Mutating a minibinder against a cyanobacterial hydrolase

The target is a HAD-IIIA family hydrolase from Oscillatoriales, possibly a single domain of it.

Target sequence: MTTQPPLLLLDKDGTLVKPKSRQRFVQNPWDQKPIVGVQKVVTQYKQDGWNIVICSNQGGVEAGHKTLQEAMQEMRFCLELFPEIEECYFCPDLQGKKCLRYWRNEDWQDNHILYSPTSNQTVELKLQGKFRKPGPGMLLLARDIHNASECLFVGDRPEDKAAAEAADIPFVWAKEFIAK

Starting minibinder: MTLKEWFEELIKDQSAEVQYEMRALYRWLIKEHKTSGLTDEEFSALARAILTETVPLLAEDDRERKAAQ

Structure prediction before any mutation:
């Protein structure tokens, strides 16, 4: 008898990390530091048997503030800060059309899949155009891939809560998560 | 001295929290180098610059966090 593990989904900016530079946005891929208190709670969830993933809007790529390669480097640095987190999902556009699923491996090569209407990857119609939060697409994709027994989404922005509601996934504010 | 030995010397007197964050940055830099296209010499110079610049930012943040406890 096998039960699939529960899935903890986490926003990145403002939930896991903040800029070292103290600017509003991450200025380069390594401009990230853990938010005080969050690592302890992430560790506890991993020890309790949860799978843990990131779901992040990265519309700065389409907006021209960073390249896709820089966004991937940024996500990889966040994964180095949080070894409990196996993979991330991010939407690089402003219309919710694309999602990159990105996982850790020894050398960070051949470790992503692009989900889009025009990619070789299958995208279910319910997810197309819905990857950018407040759309539920990244949350639903991650839940489906992990076949999760239960889910919890943690974020710090209204669009995070809206994405969780649209996905019918319980939501906790980042500040309440850190207080646990 | 090797880049690794230099790095360990760079952070040896920092708090456990700063060392943790700096080691994550070090691991990330080494992994990013694998696809960077830089020679080992070019990479070492860039890595040393990034690591040297980052230590005081993390040390100041750590002092502020501890003062607020």
């Amino acid at each position: 008898m096998t039960t699939q593990p529960p899935l903890l989904l986490l926003d990145k900016d403002g939930t896991l990390v903040k800029p070292k530079s103290r600017q509003r946005f991450v200025q380069n891929p390594w401009d990230q530091k853990p938010i005080v208190g969050v690592q302890k709670v992430v560790t506890q969830y991993k020890q309790d048997g949860w799978n843990i993933v990131i779901c992040s809007n990265q519309g700065g790529v389409e907006a021209g503030h960073k390249t896709l390669q820089e966004a991937m480097q940024e996500m990889r640095f966040c994964l180095e800060l949080f070894p409990e987190i196996e993979e991330c999902y991010f939407c690089p556009d402003l219309q919710g059309k694309k999602c990159l699923r990105y996982w850790r491996n020894e050398d960070w090569q051949d470790n992503h899949i692009l989900y889009s209407p025009t990619s070789n990857q299958t995208v279910e119609l319910k997810l197309q155009g819905k990857f950018r939060k407040p759309g539920p697409g990244m949350l639903l994709l991650a839940r489906d891939i992990h076949n999760a027994s239960e889910c919890l989404f943690v974020g710090d922005r209204p669009e995070d809560k809206a994405a969780a509601e649209a996905a019918d996934i319980p939501f906790v504010w980042a500040k309440e998560f850190i207080a646990k | 001295m090797t880049l690794k030995e230099w790095f360990e010397e760079l952070i040896k007197d920092q708090s456990a929290e700063v060392q943790y964050e700096m080691r994550a940055l070090y691991r990330w830099l080494i992994k990013e180098h694998k696809t960077s296209g830089l020679t080992d010499e070019e990479f070492s110079a860039l890595a040393r610059a990034i690591l040297t610049e980052t230590v005081p930012l993390l040390a100041e943040d750590d002092r502020e966090r501890k003062a607020a406890q």

All structures and binding outcomes here are computed predictions, with no measured affinities behind them.

1. Q: In the binder's second helix, Glu32 forms a salt bridge with target Arg76 and lies against target Gln73, to which it hydrogen bonds. What does Glu32Phe do?

A: It scores far below the starting design, and no reliable complex emerges. A phenyl ring offers neither charge nor a hydrogen-bond acceptor, so it probably suits this polar patch poorly.

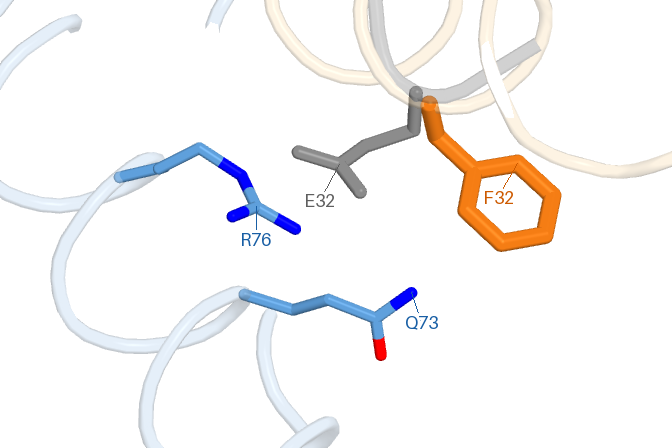
Glu32Phe overlaid on the earlier pose near Gln73 and Arg76, with the old side chain gray, the new one orange and target residues blue. Throughout, dashed lines are the polar contacts of just the one model drawn; the discussion ignores those that don't recur across predictions.

2. Q: Arg65, in the binder's third helix, rests against target Val36. How does Arg65Lys fare?

A: The predicted loss is large, and the binder's placement becomes uncertain. Lysine keeps the charge, so arginine's reach or flat guanidinium group may matter, though the contact alone does not explain so large an effect.

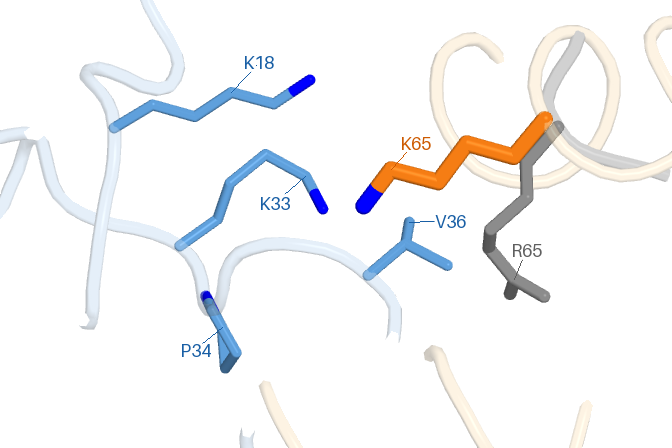
Arg65Lys overlaid on the earlier pose, with target Lys18, Lys33, Pro34 and Val36.

3. Q: Binder Leu25, in helix 2, nestles against target Trp30 and Phe77. What follows from Leu25Phe?

A: The modelled interface deteriorates sharply, leaving no dependable pose. Both side chains are hydrophobic, which points to shape: the larger, rigid ring may not fit beside the target's aromatics.

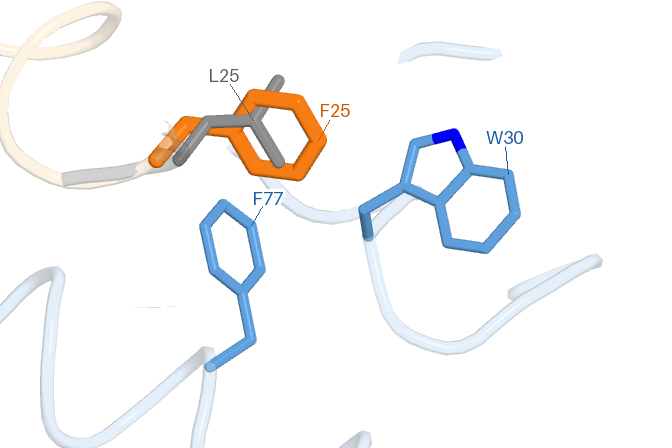
Leu25Phe overlaid on the earlier pose, with target Trp30 and Phe77.

4. Q: Asp61, in binder helix 3, makes salt bridges to target Arg22 and Lys33 and also lies against the latter. What is the effect of Asp61Glu?

A: It is predicted to be strongly deleterious, and the docking is no longer trustworthy. The charge is unchanged, but an extra methylene may carry the carboxylate past the spot where it can serve both partners.

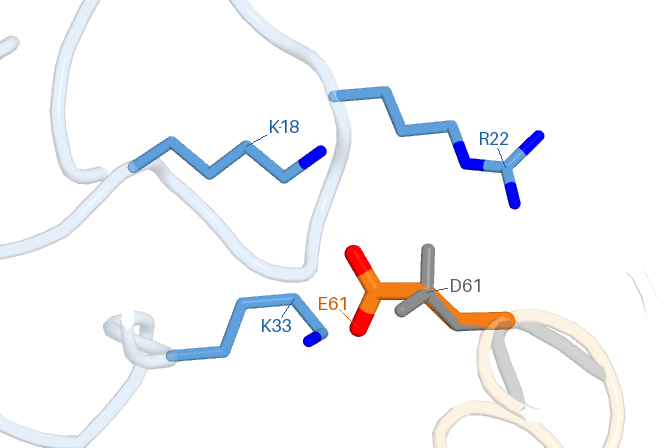
Asp61Glu overlaid on the earlier pose, with target Lys18, Arg22 and Lys33.

5. Q: Tyr20, in binder helix 2, hydrogen bonds to the backbone of target Leu81. What happens with Tyr20Ala?

A: The mutation is predicted to impair binding severely, with no well-defined complex. Alanine removes both ring and hydroxyl, so the loss could reflect the missing hydrogen bond, the missing bulk or both.

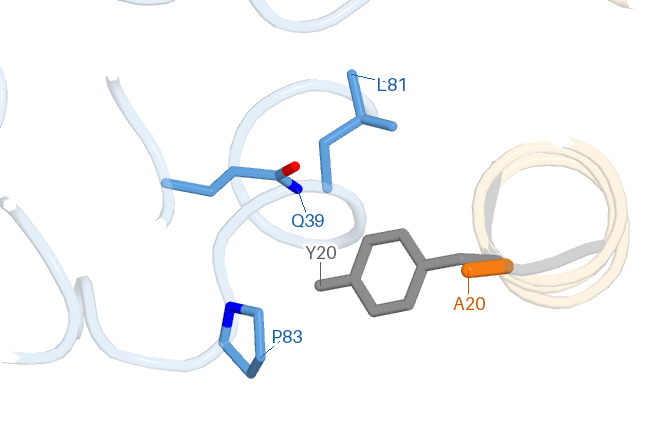
Tyr20Ala overlaid on the earlier pose, with target Gln39, Leu81 and Pro83.

6. Q: Thr35, in binder helix 2, only grazes target Gln109. How does Thr35Asn compare?

A: It scores far below the working design, still the starting sequence, and cannot be placed with confidence. So marginal a contact does not account for this. Asparagine might instead disturb the binder's local conformation.

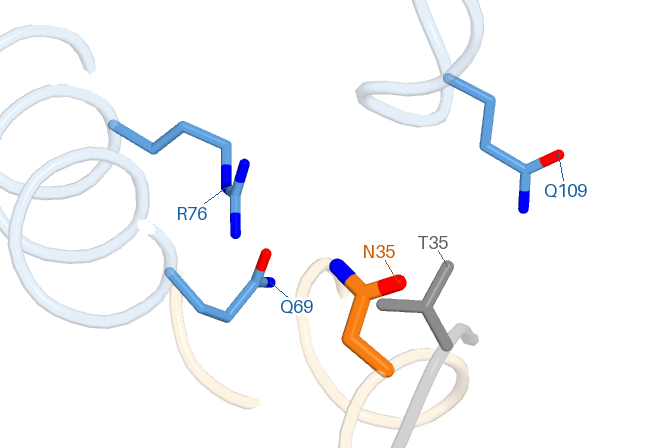
Thr35Asn overlaid on the earlier pose, with target Gln69, Arg76 and Gln109.

7. Q: Leu57, in binder helix 3, makes no consistent contact with the target. What does Leu57Ile do?

A: The modelled interface improves, and this variant becomes the working design. Ile57 touches target Lys20. Branching closer to the backbone may bring nonpolar surface up to the lysine's hydrocarbon stem.

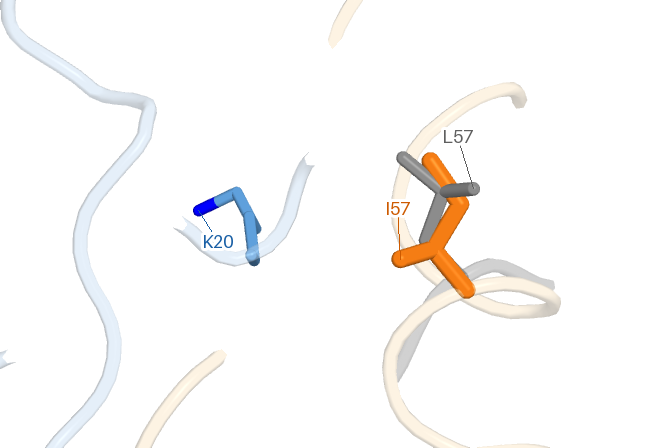
Leu57Ile beside target Lys20.

8. Q: With Ile57 in place, binder Glu32 still hydrogen bonds to target Gln73 and pairs with Arg76. What comes of Glu32Val?

A: A large predicted loss follows, without a credible pose. Valine is much smaller than the phenylalanine of trial 1 yet fares badly too, suggesting that the missing carboxylate matters more than excess bulk.

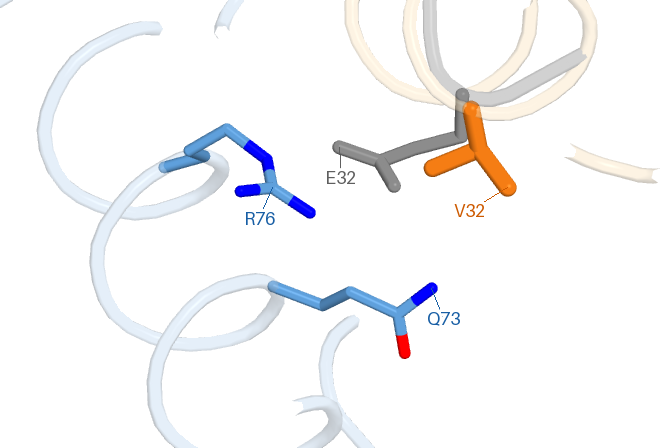
Glu32Val overlaid on the earlier pose, with target Gln73 and Arg76.

9. Q: Ala24, in binder helix 2, sits against target Glu80 and Leu81. How does Ala24Tyr fare?

A: It is predicted to be highly deleterious, and the binding mode is left unresolved. Where a methyl group already reaches the target helix, a tyrosine ring probably has no room.

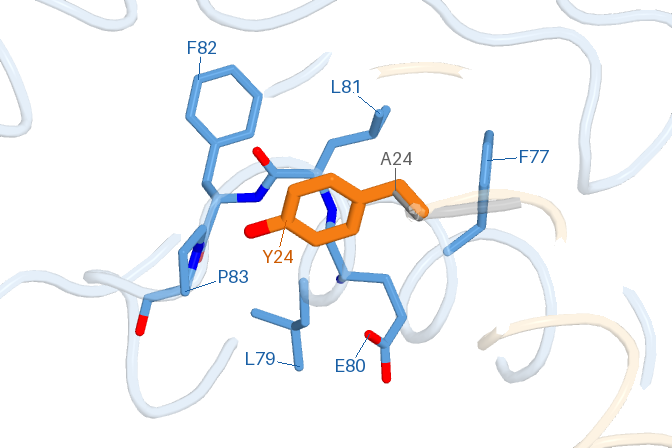
Ala24Tyr overlaid on the earlier pose, with target Phe77 and Leu79 through Pro83.

10. Q: Leu58, in binder helix 3, leans on target Lys20. What is the result of Leu58Met?

A: It scores below the working design. Met58 still touches Lys20, but the salt bridge from binder Asp61 to target Arg22 disappears. The more flexible methionine may hold this stretch of helix less precisely against the target.

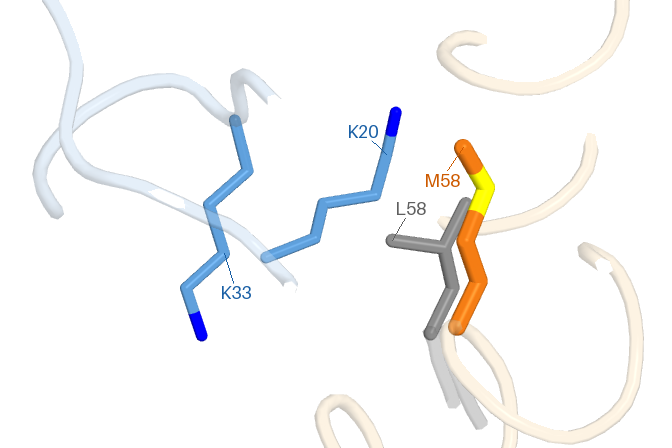
Leu58Met with target Lys20 and Lys33.

11. Q: Thr54, a turn earlier in the same binder helix, also contacts target Lys20. What does Thr54Asp do?

A: It is predicted to improve binding greatly and joins Ile57 in the working design. Asp54 keeps the contact with Lys20 and adds a salt bridge to it, while Ile57 no longer touches that lysine. Giving the positive charge an acidic partner is the likely source of the gain.

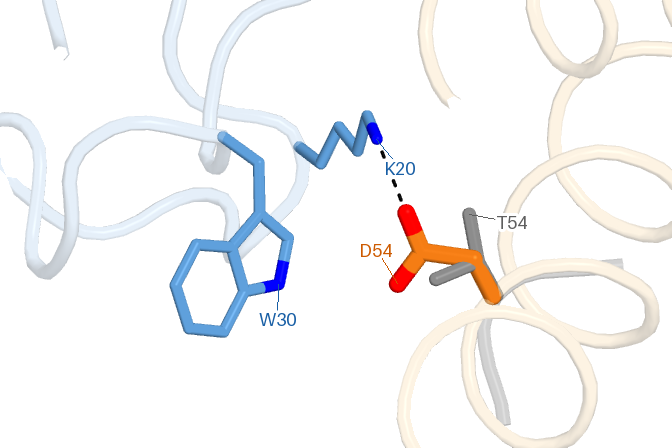
Thr54Asp with target Lys20 and Trp30.

12. Q: Trp28, in binder helix 2, lies among target Pro29, Trp30, Gln73, Arg76, Phe77 and Glu80, and hydrogen bonds to the Gln73 backbone. What follows from Trp28Phe?

A: The change is predicted to be about neutral, and Trp28 is retained. Phe28 gives up the hydrogen bond and the contacts with Pro29 and Glu80, but still meets Trp30, Gln73, Arg76 and Phe77. An aromatic ring in the middle of this site seems to supply most of what is needed.

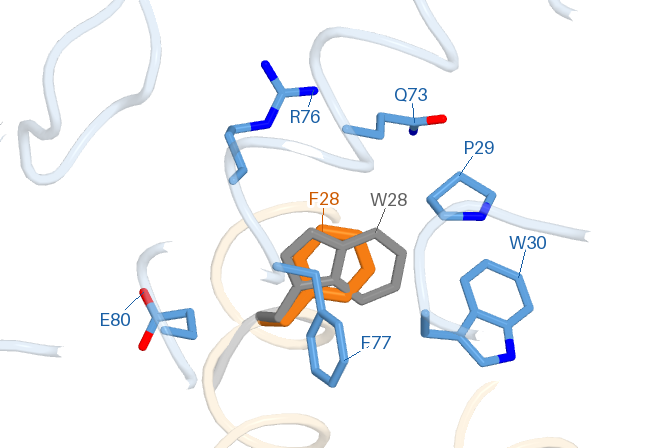
Trp28Phe among target Pro29, Trp30, Gln73, Arg76, Phe77 and Glu80.

13. Q: Thr2, in a loop at the binder's N-terminus, has no lasting contact with the target. How does Thr2Asn compare?

A: It scores about level with the working design and is not kept. Asn2 likewise stays clear of the target, as one might expect of a polar swap away from the interface. Binder Ile57 regains its contact with target Lys20 without evident benefit, so that contact is an uncertain explanation for trial 7.

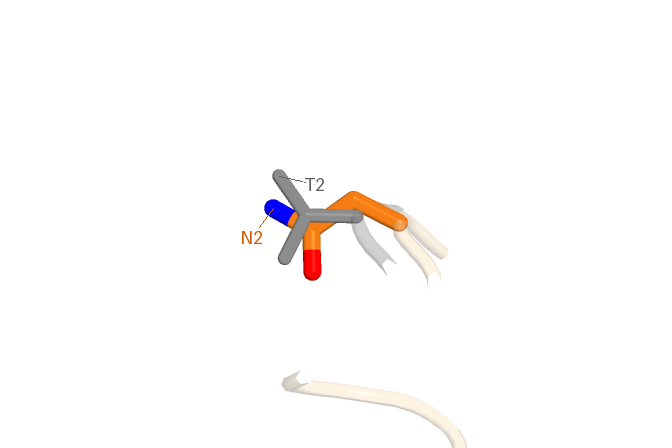
Thr2Asn, with no target residue near enough to draw.

14. Q: Binder Asp54 lies against target Lys20 and forms a salt bridge with it. What happens with Asp54Pro?

A: The modelled interface deteriorates badly, and the binder shifts. Pro54 makes no steady contact, and although binder Val55 now meets Lys20, Leu58 leaves it. Target Lys33 loses its salt bridge to binder Glu21 and its contact with Asp61. Proline removes the charge and, unlike threonine or aspartate, lacks a backbone NH, so it may also distort helix 3.

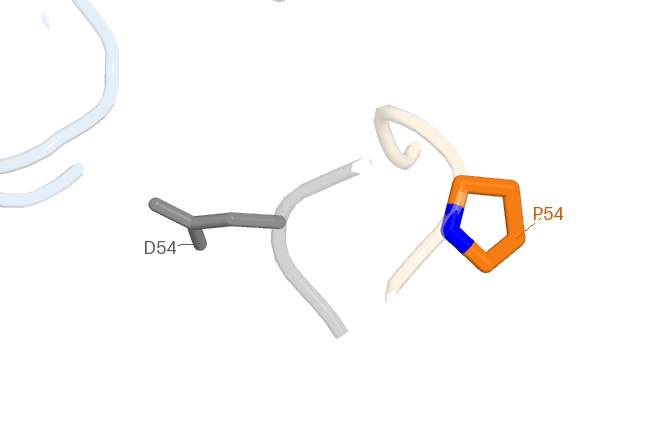
Asp54Pro with the old binder overlaid on the new pose and no target residue near enough to draw.

15. Q: Glu64, in binder helix 3, forms a salt bridge with target Arg22. What is the effect of Glu64Arg?

A: The mutation is predicted to impair binding heavily, and no convincing complex forms in the model. Reversing the charge presumably turns attraction to Arg22 into repulsion.

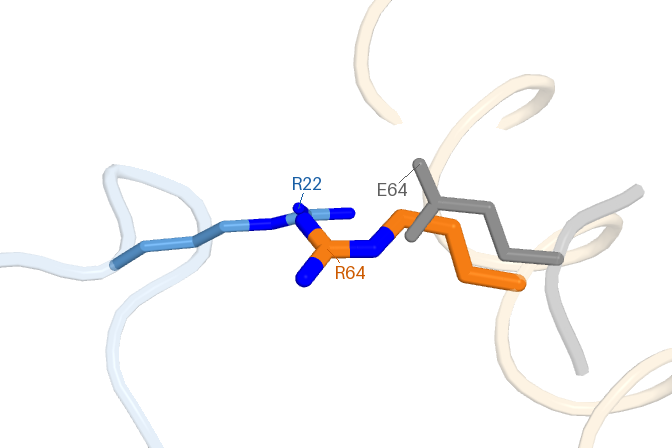
Glu64Arg overlaid on the earlier pose, with target Arg22.

16. Q: In the working design, binder Glu32 retains its salt bridge with target Arg76. What does Glu32Ile do?

A: It scores far below that design. Ile32 settles against target Gln73, but the salt bridge is gone. Phenylalanine, valine and isoleucine differ in size and shape yet all bring large predicted losses, so the polar, charged group they lack is the likeliest cause.

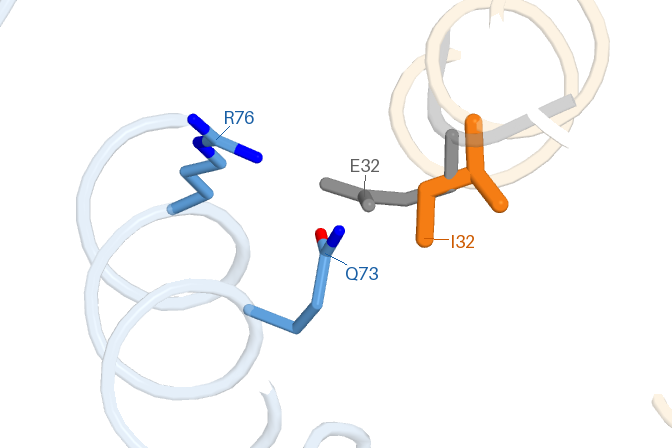
Glu32Ile with target Gln73 and Arg76.

The best design overall is Thr54Asp/Leu57Ile, which scores far above the start and has a confidently modelled interface.

Final sequence: MTLKEWFEELIKDQSAEVQYEMRALYRWLIKEHKTSGLTDEEFSALARAILTEDVPILAEDDRERKAAQ

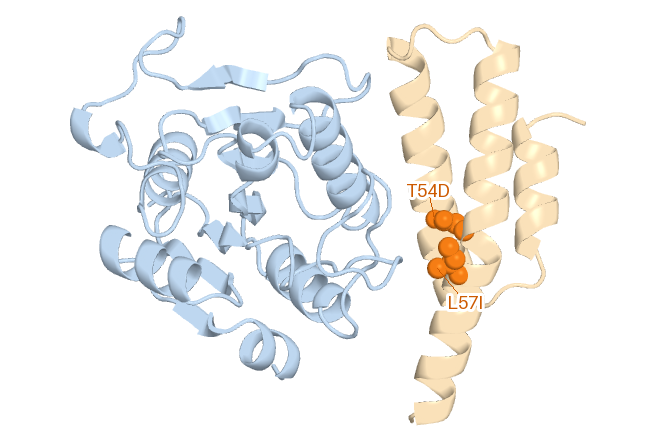
The final complex, with the target pale blue, the binder pale orange and side chains that differ from the start as orange spheres.

What does this target want from a binder? Along helix 3, the predictions favor acids facing the target's basic loop residues: Asp54 for Lys20, and Asp61 and Glu64 for Arg22. Length appears to count as well as charge, since glutamate does not substitute at 61. They also prefer isoleucine to leucine at 57, leucine to methionine at 58 beside target Lys20, and arginine to lysine at 65 beside target Val36.

Along helix 2, the predictions favor a close fit around target Trp30, Phe77 and Leu81: a small residue at binder position 24, leucine at 25, and tryptophan or phenylalanine at 28. Tyr20 reaches the target's Leu81 backbone, and Glu32 supplies an acid for target Arg76. Binder Glu21 pairs with target Lys33, Arg27 and Lys31 pair with target Glu80, and Ile50 in helix 3 meets target Trp30, but no trial tests these positions.

The predictions argue against aromatic bulk at 24 or 25, hydrophobic residues at 32, alanine at 20, asparagine at 35, proline at 54 and a positive charge at 64.